The target is a Mor transcription activator domain-containing protein from Alphaproteobacteria.

Target sequence: MTLPRPIGAIARFAQIIGPEAAFRLAEAHGGTRVYVPHKAAGSDLAKIIGDDAAALMTTEWQGVQVKIPVAREWRCVTYRSRGDTYDDIALRLGCDISTVHKILRAQQMTHVQLDFFPADLRP

Starting nanobody, numbered sequentially along its chain: QVQLVESGGALVQPGGSLRLSCAASGFSLKFSVVRWYRQAPGKEREWVAGMFVARGRTSYEDSVKGRFTISRDDARNTVYLQMNSLKPEDTAVYYCNVRELRSYWGQGTQVTVSS

The two are predicted to dock like this:
Amino acid sequence: MTLPRPIGAIARFAQIIGPEAAFRLAEAHGGTRVYVPHKAAGSDLAKIIGDDAAALMTTEWQGVQVKIPVAREWRCVTYRSRGDTYDDIALRLGCDISTVHKILRAQQMTHVQLDFFPADLRP
Amino acid sequence: QVQLVESGGALVQPGGSLRLSCAASGFSLKFSVVRWYRQAPGKEREWVAGMFVARGRTSYEDSVKGRFTISRDDARNTVYLQMNSLKPEDTAVYYCNVRELRSYWGQGTQVTVSS
Repeated sequence: MTLPRPIGAIARFAQIIGPEAAFRLAEAHGGTRVYVPHKAAGSDLAKIIGDDAAALMTTEWQGVQVKIPVAREWRCVTYRSRGDTYDDIALRLGCDISTVHKILRAQQMTHVQLDFFPADLRP
Repeated sequence: QVQLVESGGALVQPGGSLRLSCAASGFSLKFSVVRWYRQAPGKEREWVAGMFVARGRTSYEDSVKGRFTISRDDARNTVYLQMNSLKPEDTAVYYCNVRELRSYWGQGTQVTVSS
């Protein structure tokens, strides 16, 4: 699975634990604080991001409450590149569909040209 | 094998209640959007409700708001649709859907609301 380059505060997490793990962390805990245990094995954190990423996170922040970025822009671009509808993206992010439109328009103008996605599949 | 299986469809009287299940196997629903659709005879399939399972965040089509509620059971890898105050116009085959890199659909379960 290919992820676009991380955007914003989540980029540091992606550098430390890998982009896939950082993405899952943002999906599960974005906008909240996560306690990083002293031991990764068997932790709730490891259940979300995997053993390897959890171990990296404990090395970096053991015993600390860490604020997890929402990573709204990165997640939005990623979901759209995978073909999610704007409604699905809004549901995943917990925002209005107008916010999804704004993010995608701004990201196209300032950074990465997204590949097109085929027309929405209807049931 | 990735599968979605709906169950719980039945014949109920107007004003009644019914709970549908969407059980997934072969993958975890945790980071998916699970969507409920329905199709009445002679009509196109229409969206009813959805949930981003990781956060439990939900959205509902206007005609079902306040009557239908999505919930989840993470241990059973299952999402439910609780349908209350059922009306004849709710009569349809109900489908669950997960959309990741591709769409996965269940086989459907029949709900009939009739006197």

All structures and outcomes here are computed predictions rather than measurements, and real binding may differ.

## Position 54

We begin by changing the binder's A to L at position 54, in CDR2, where alanine only grazes target E27. Is that good or bad for predicted binding?

Neither, so the starting sequence remains our working design. Leucine rests against target E27 and A28, while binder F31 loses its contact with E27. The gain and the loss may simply cancel.

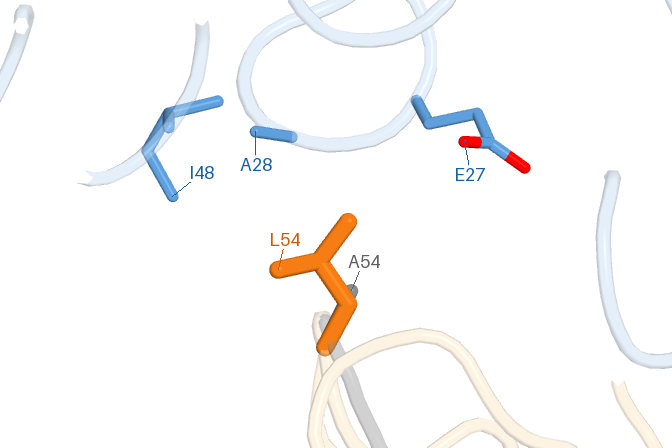
A to L at position 54, with the old side chain gray, the new one orange, and target E27, A28 and I48 blue. The close-ups each come from a single predicted structure, whose polar contacts are dashed; a bond that most other predictions lack is treated as absent in the text.

## Position 31

Binder F31, in CDR1, lies against target R24 and E27, and its backbone hydrogen-bonds to target R92. Does F to K at position 31 make a stronger binder?

No, it is predicted to be far weaker, and the variant cannot be placed reliably on the target. Lysine might seem a natural partner for E27, but it gives up a broad ring and could be repelled by R24.

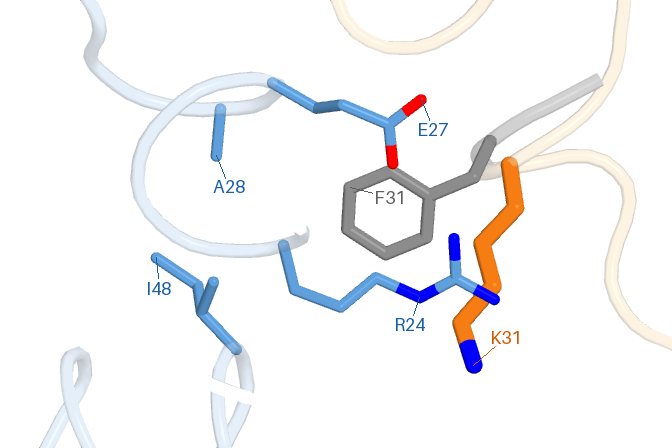
F to K at position 31, overlaid on the working design's pose beside target R24, E27, A28 and I48.

## Positions 31 and 57

This trial combines F to I at position 31 with R to M at position 57. The ring meets target R24 and E27, while the arginine hydrogen-bonds to the backbone of target L91 and R92 and touches L91 and G94. What affinity change should we expect?

A large decrease, with no dependable binding arrangement. Isoleucine lacks the flat aromatic face and methionine cannot donate arginine's hydrogen bonds, so either change could be responsible.

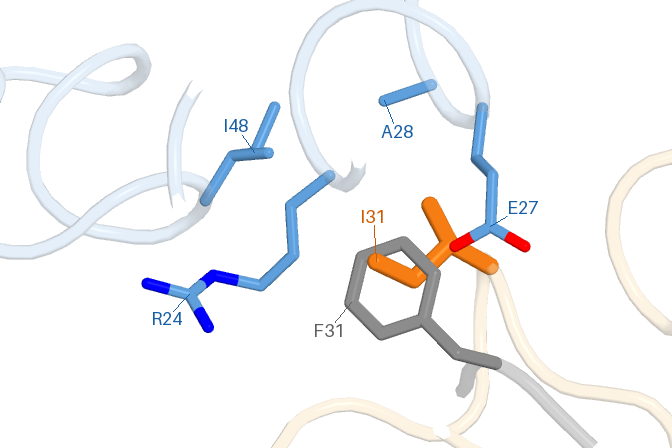
F to I at position 31, with target R24, E27, A28 and I48.

## Position 55

Binder R55, in CDR2, touches target A28 and hydrogen-bonds to the backbone of target G30, close to the like charge of target R75. How does R to Y at position 55 affect affinity?

Predicted affinity falls sharply, and the binder's placement becomes uncertain. Arginine's flexible reach to that loop backbone is probably worth more than any relief from charge repulsion.

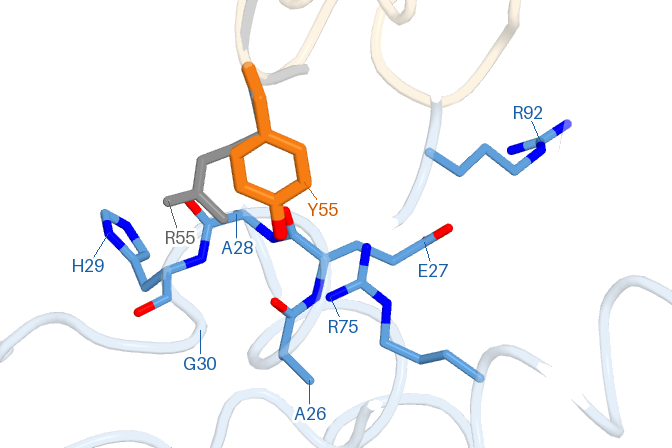
R to Y at position 55, overlaid on the working design's pose near target A28, G30 and R75.

## Positions 52 and 99

Now take F to N at position 52 with R to K at position 99. The phenylalanine sits against target E27, L91 and R92, and the arginine hydrogen-bonds to the backbone of target G83. Which bin does this pair belong in: stronger, weaker or unchanged?

Much weaker, by prediction, with no trustworthy contacts to inspect. Asparagine removes nonpolar surface and lysine shortens the side chain's reach, but this trial cannot separate their effects.

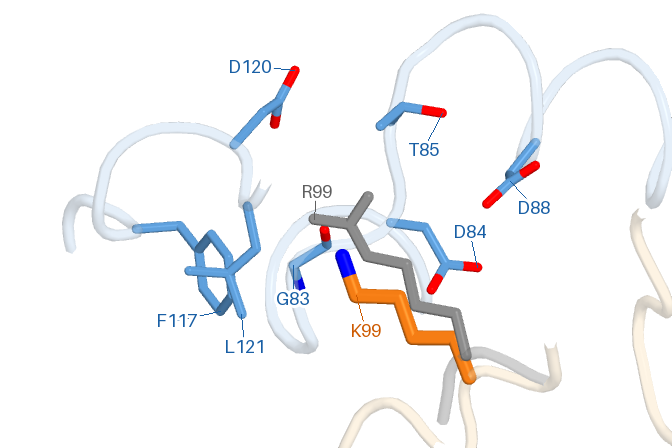
R to K at position 99, overlaid on the working design's pose near target G83, D84 and D88.

## Position 52

Suppose the CDR2 ring against target E27, L91 and R92 gains a hydroxyl. Is F to Y at position 52 good or bad for binding?

Very bad, in the prediction, which finds no convincing way to seat the binder. Perhaps the site has neither room nor a partner for a polar group, an idea that also fits the asparagine variant.

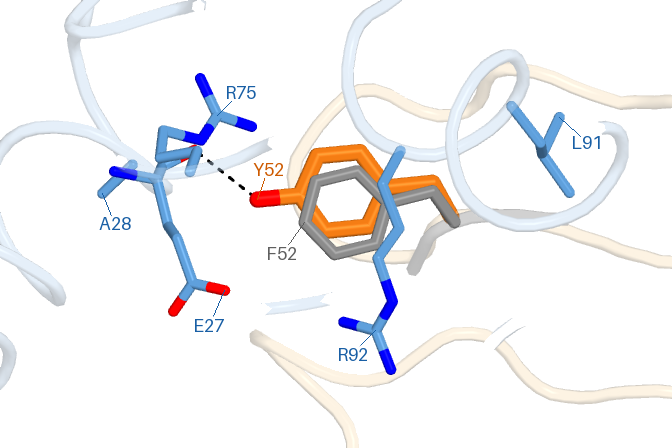
F to Y at position 52, with target E27, L91 and R92.

## Position 51

Next door, binder M51 makes only glancing contact with target L91. Does M to W at position 51 give a stronger binder?

No, the computed binding is far weaker and its geometry unresolved. So slight a contact does not explain the loss, though bulky tryptophan might distort CDR2 and displace its neighbors.

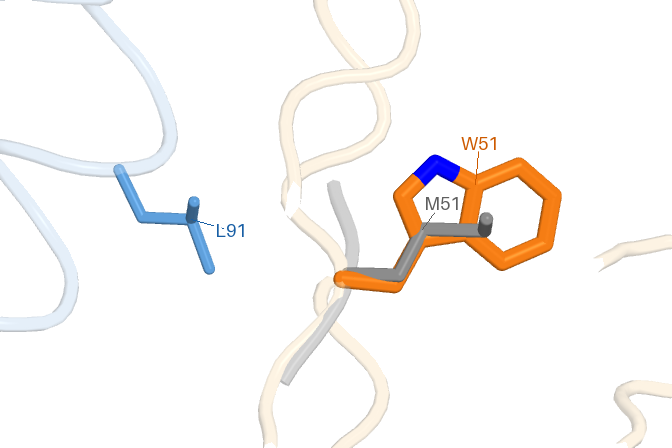
M to W at position 51, overlaid on the working design's pose beside target L91.

## Position 50

Binder G50 also just brushes target L91. What is the expected affinity change for G to E at position 50?

A steep decrease, and no reliable bound structure emerges. There may be little space for a side chain here, and glutamate would bring negative charge toward the target's acidic D87 and D88.

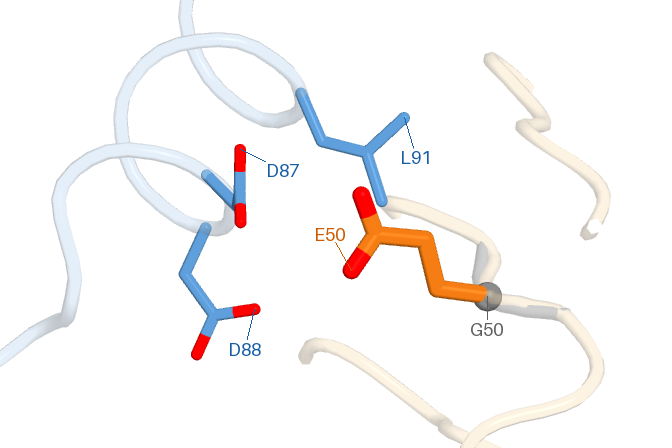
G to E at position 50, overlaid on the working design's pose near target D87, D88 and L91.

## Position 99

Here R to K at position 99 comes alone, replacing the CDR3 arginine that bonds to the backbone of target G83. What is the effect on affinity?

Modelled affinity drops greatly. The binder shifts, and lysine only skims target G83 and R92. Keeping the charge seems insufficient when the hydrogen bond is lost. This change could by itself account for the earlier result with N52.

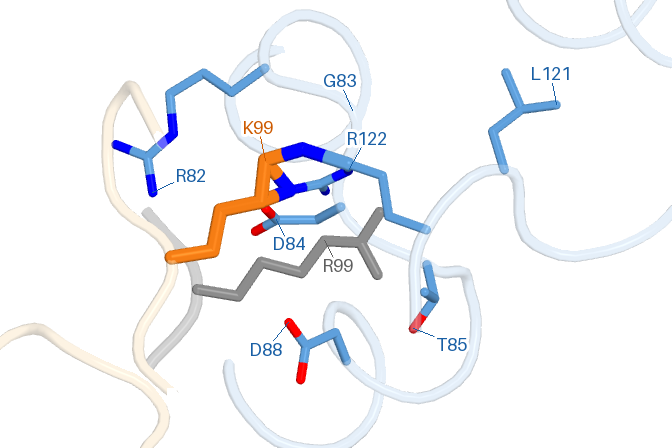
R to K at position 99, with target R82, G83, D84 and D88.

## Positions 57 and 101

Consider R to K at position 57 with L to I at position 101. The arginine bonds to the backbone of target L91 and R92, while the leucine has no consistent partner. Is the pair stronger, weaker or unchanged?

It is predicted to be far weaker, with no settled placement. Lysine may be unable to reproduce arginine's spread of hydrogen bonds, although an effect of isoleucine on CDR3 cannot be excluded.

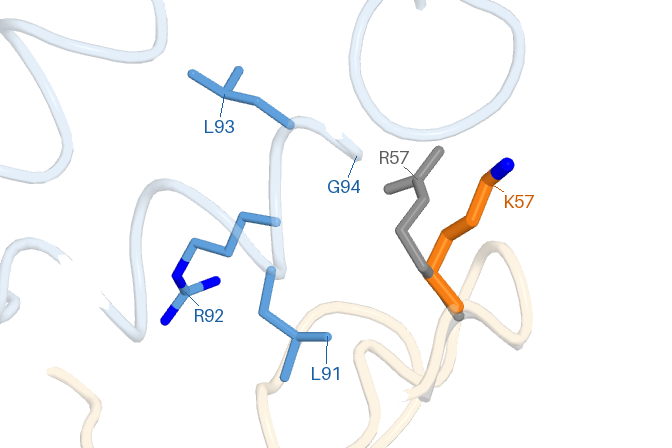
R to K at position 57, with target L91, R92, L93 and G94.

## Position 33

Our working design is still the starting sequence, whose V33, in CDR1, leans on target R92. Is V to L at position 33 good or bad for binding?

Good, according to the prediction, and L33 enters the working design. It meets target D88 and L91. Elsewhere, the backbone of binder R99 gains a hydrogen bond to target R92, and binder F52 loses contact with L91. The longer nonpolar side chain probably fills the space beside this helix better.

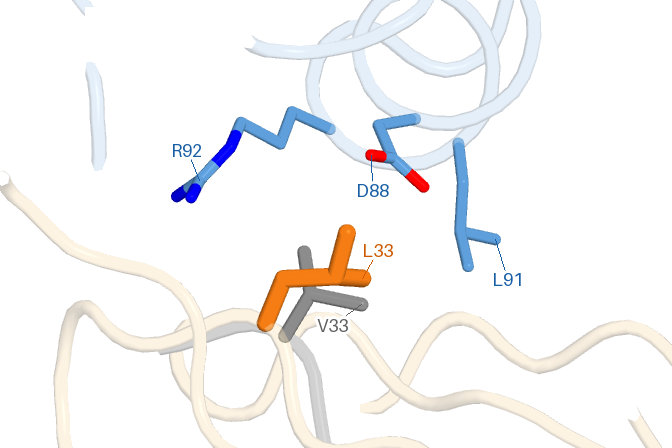
V to L at position 33, with target D88, L91 and R92.

## Position 103

Binder S103, in CDR3, has no lasting contact with the target. Does S to N at position 103 make a stronger binder?

No, it is expected to bind about as well, so serine stays. Asparagine finds no regular partner either, which likely explains the indifference. Binder L101 loses a contact with target R82 at no evident cost.

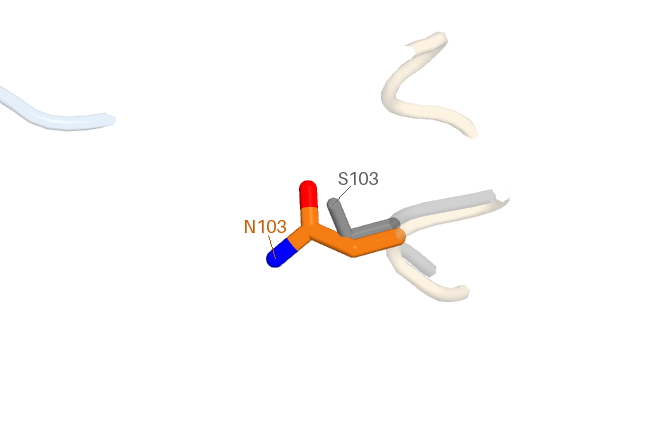
S to N at position 103, with no target residue near enough to draw.

## Position 33 again

The working design's L33 nestles against target D88 and L91. What affinity change do we expect from L to D at position 33?

A large predicted decrease, leaving the binding geometry in doubt. Aspartate presumably suits neither neighbor, repelling D88 and offering little nonpolar surface to L91.

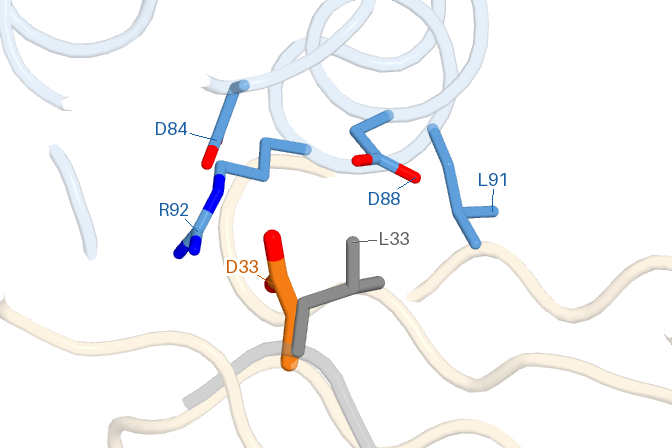
L to D at position 33, overlaid on the working design's pose near target D88, L91 and R92.

## Position 30

Binder K30, in CDR1, does not engage the target consistently. How does K to F at position 30 affect affinity?

Predicted affinity increases, and F30 joins L33 in the working design. The ring settles against target I48, and binder L33 picks up a contact with target R92. Covering the nonpolar side chain of I48 is the likely benefit, a job for which lysine is poorly suited.

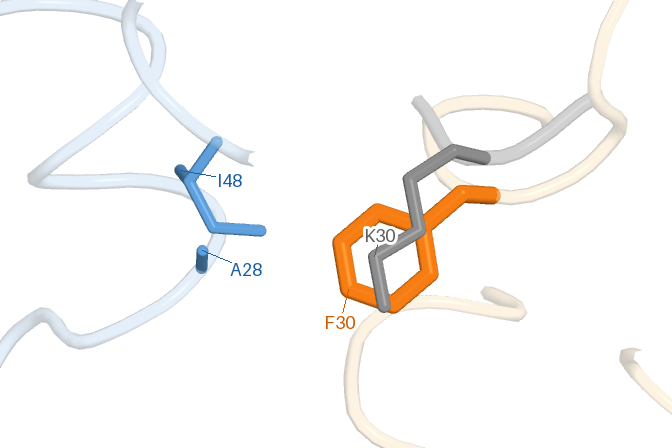
K to F at position 30, with target A28 and I48.

## Positions 31 and 59

Next come F to L at position 31 and S to L at position 59. The ring contacts target R24 and E27, and the serine scarcely reaches target L91. Would you sort this variant as stronger, weaker or unchanged?

Weaker, as modelled, so neither change is kept. Binder L31 touches target R24, E27 and A28 but loses the backbone bond to R92, while binder L59 still only grazes L91. These contacts do not settle the cause, though a preference for a ring fits every trial at position 31.

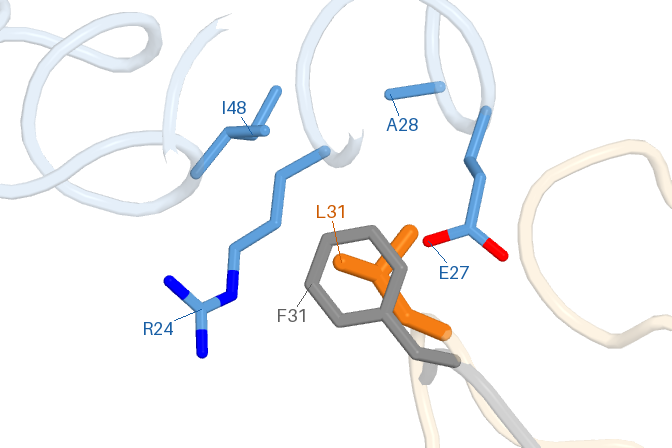
F to L at position 31, with target R24, E27, A28 and I48.

## Positions 54 and 99

Binder A54 lightly touches target E27. Binder R99 now forms a salt bridge with target D84 and hydrogen bonds with target R82 and R92, despite lying near R92's positive charge. Is A to L at position 54, together with R to F at position 99, good or bad?

Very bad for predicted binding. Leucine again meets target E27 and A28, and phenylalanine lies against target R82 and G83 without arginine's polar bonds. Binder R35 and R55 gain contacts, while F31 and L33 lose some. Since L54 is neutral in the starting sequence, suspicion falls on position 99, without proof.

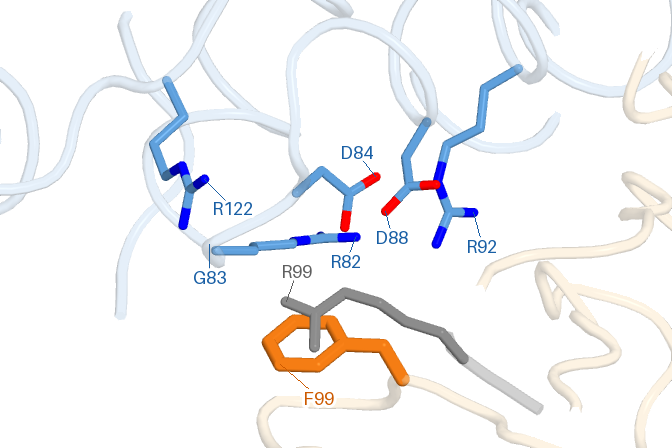
R to F at position 99, with target R82, G83, D84 and R92.

## Positions 99 and 100

This trial pairs R to K at position 99 with E to D at position 100. The arginine bonds to target R82, D84 and R92, while the glutamate hardly meets R92. Is this variant a stronger binder?

Yes, it is predicted to be stronger, and both changes enter the working design. Lysine keeps the D84 salt bridge and its own backbone's bond to R92, and bonds to the backbone of target G83. Aspartate forms salt bridges with target R24 and R82, despite the nearby target E27. Binder F31 loses its backbone bond to R92.

The new bridges may help hold CDR3 where lysine can reach its partners. However, aspartate is not tried alone, and L33 and F30 are also new since the lone lysine trial.

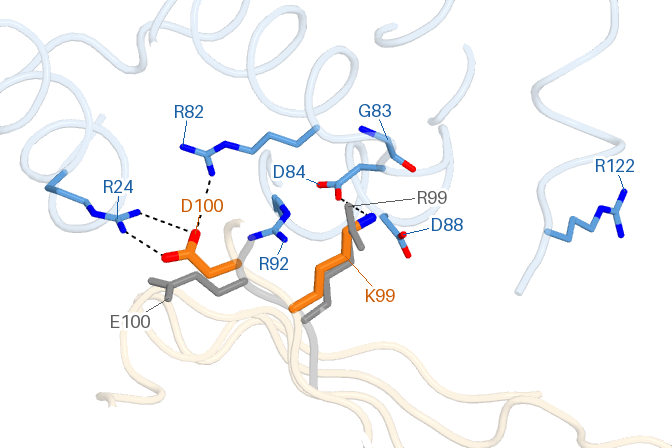
R to K at position 99 and E to D at position 100, with target R24, R82, G83, D84 and R92.

## Position 35

Binder R35 presses against target D88 and forms a salt bridge with it. Where does Y in its place, R to Y at position 35, belong: stronger, weaker or unchanged?

Essentially unchanged in predicted affinity, so arginine stays. Tyrosine hydrogen-bonds to D88 and lies against both it and target L91. Among other adjustments, binder F52 regains L91 and binder K99 loses its salt bridge to target D84. The added packing and hydrogen bonding may offset the lost charge pairs.

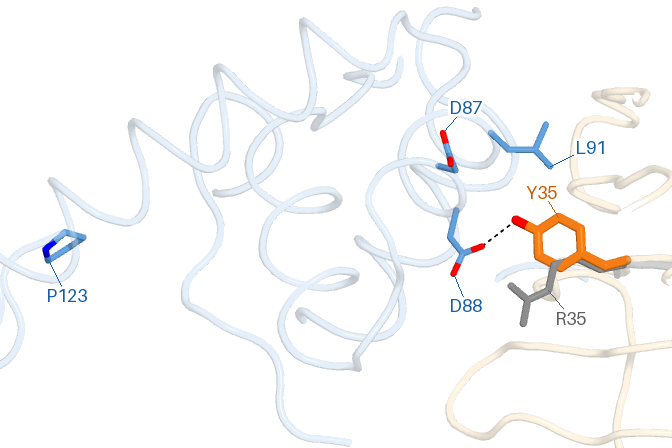
R to Y at position 35, with target D87, D88, L91 and P123.

## What the target asks of a binder

The best design overall carries K to F at position 30, V to L at position 33, R to K at position 99 and E to D at position 100. It is predicted to bind far better than the start, with a confidently modelled interface.

Final sequence: QVQLVESGGALVQPGGSLRLSCAASGFSLFFSLVRWYRQAPGKEREWVAGMFVARGRTSYEDSVKGRFTISRDDARNTVYLQMNSLKPEDTAVYYCNVKDLRSYWGQGTQVTVSS

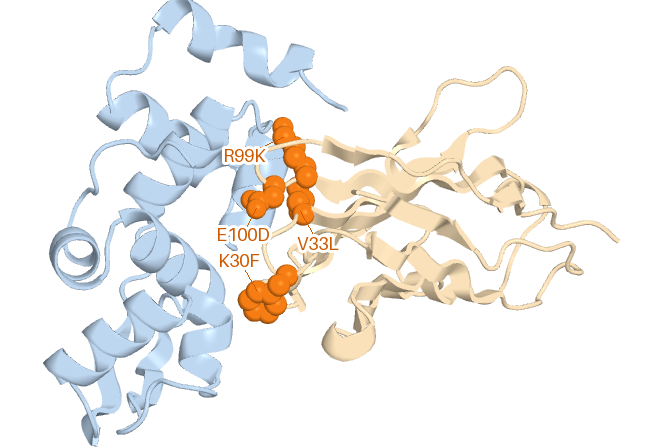
The whole final complex, with the target pale blue, the binder pale orange and the changed side chains as orange spheres.

The predictions favor nonpolar side chains against the target's helices: binder F30 and F31 over target R24, E27, A28 and I48, binder L33 beside target D88 and L91, and binder F52 against target E27 and R92.

Around these, they favor well-placed polar groups. Binder R55 and R57 hydrogen-bond to the target's backbone, and binder K99 and D100, taken as a pair, complement target D84, R24 and R82. Binder position 35 can engage target D88 with either arginine or tyrosine.

Within the binder, the predictions argue against acids at 33 or 50, tryptophan at 51, polar groups at 52, and giving up the ring at 31 or the arginine at 55. Replacing R57 or putting a ring at 99 also looks costly, though that evidence comes only from paired changes.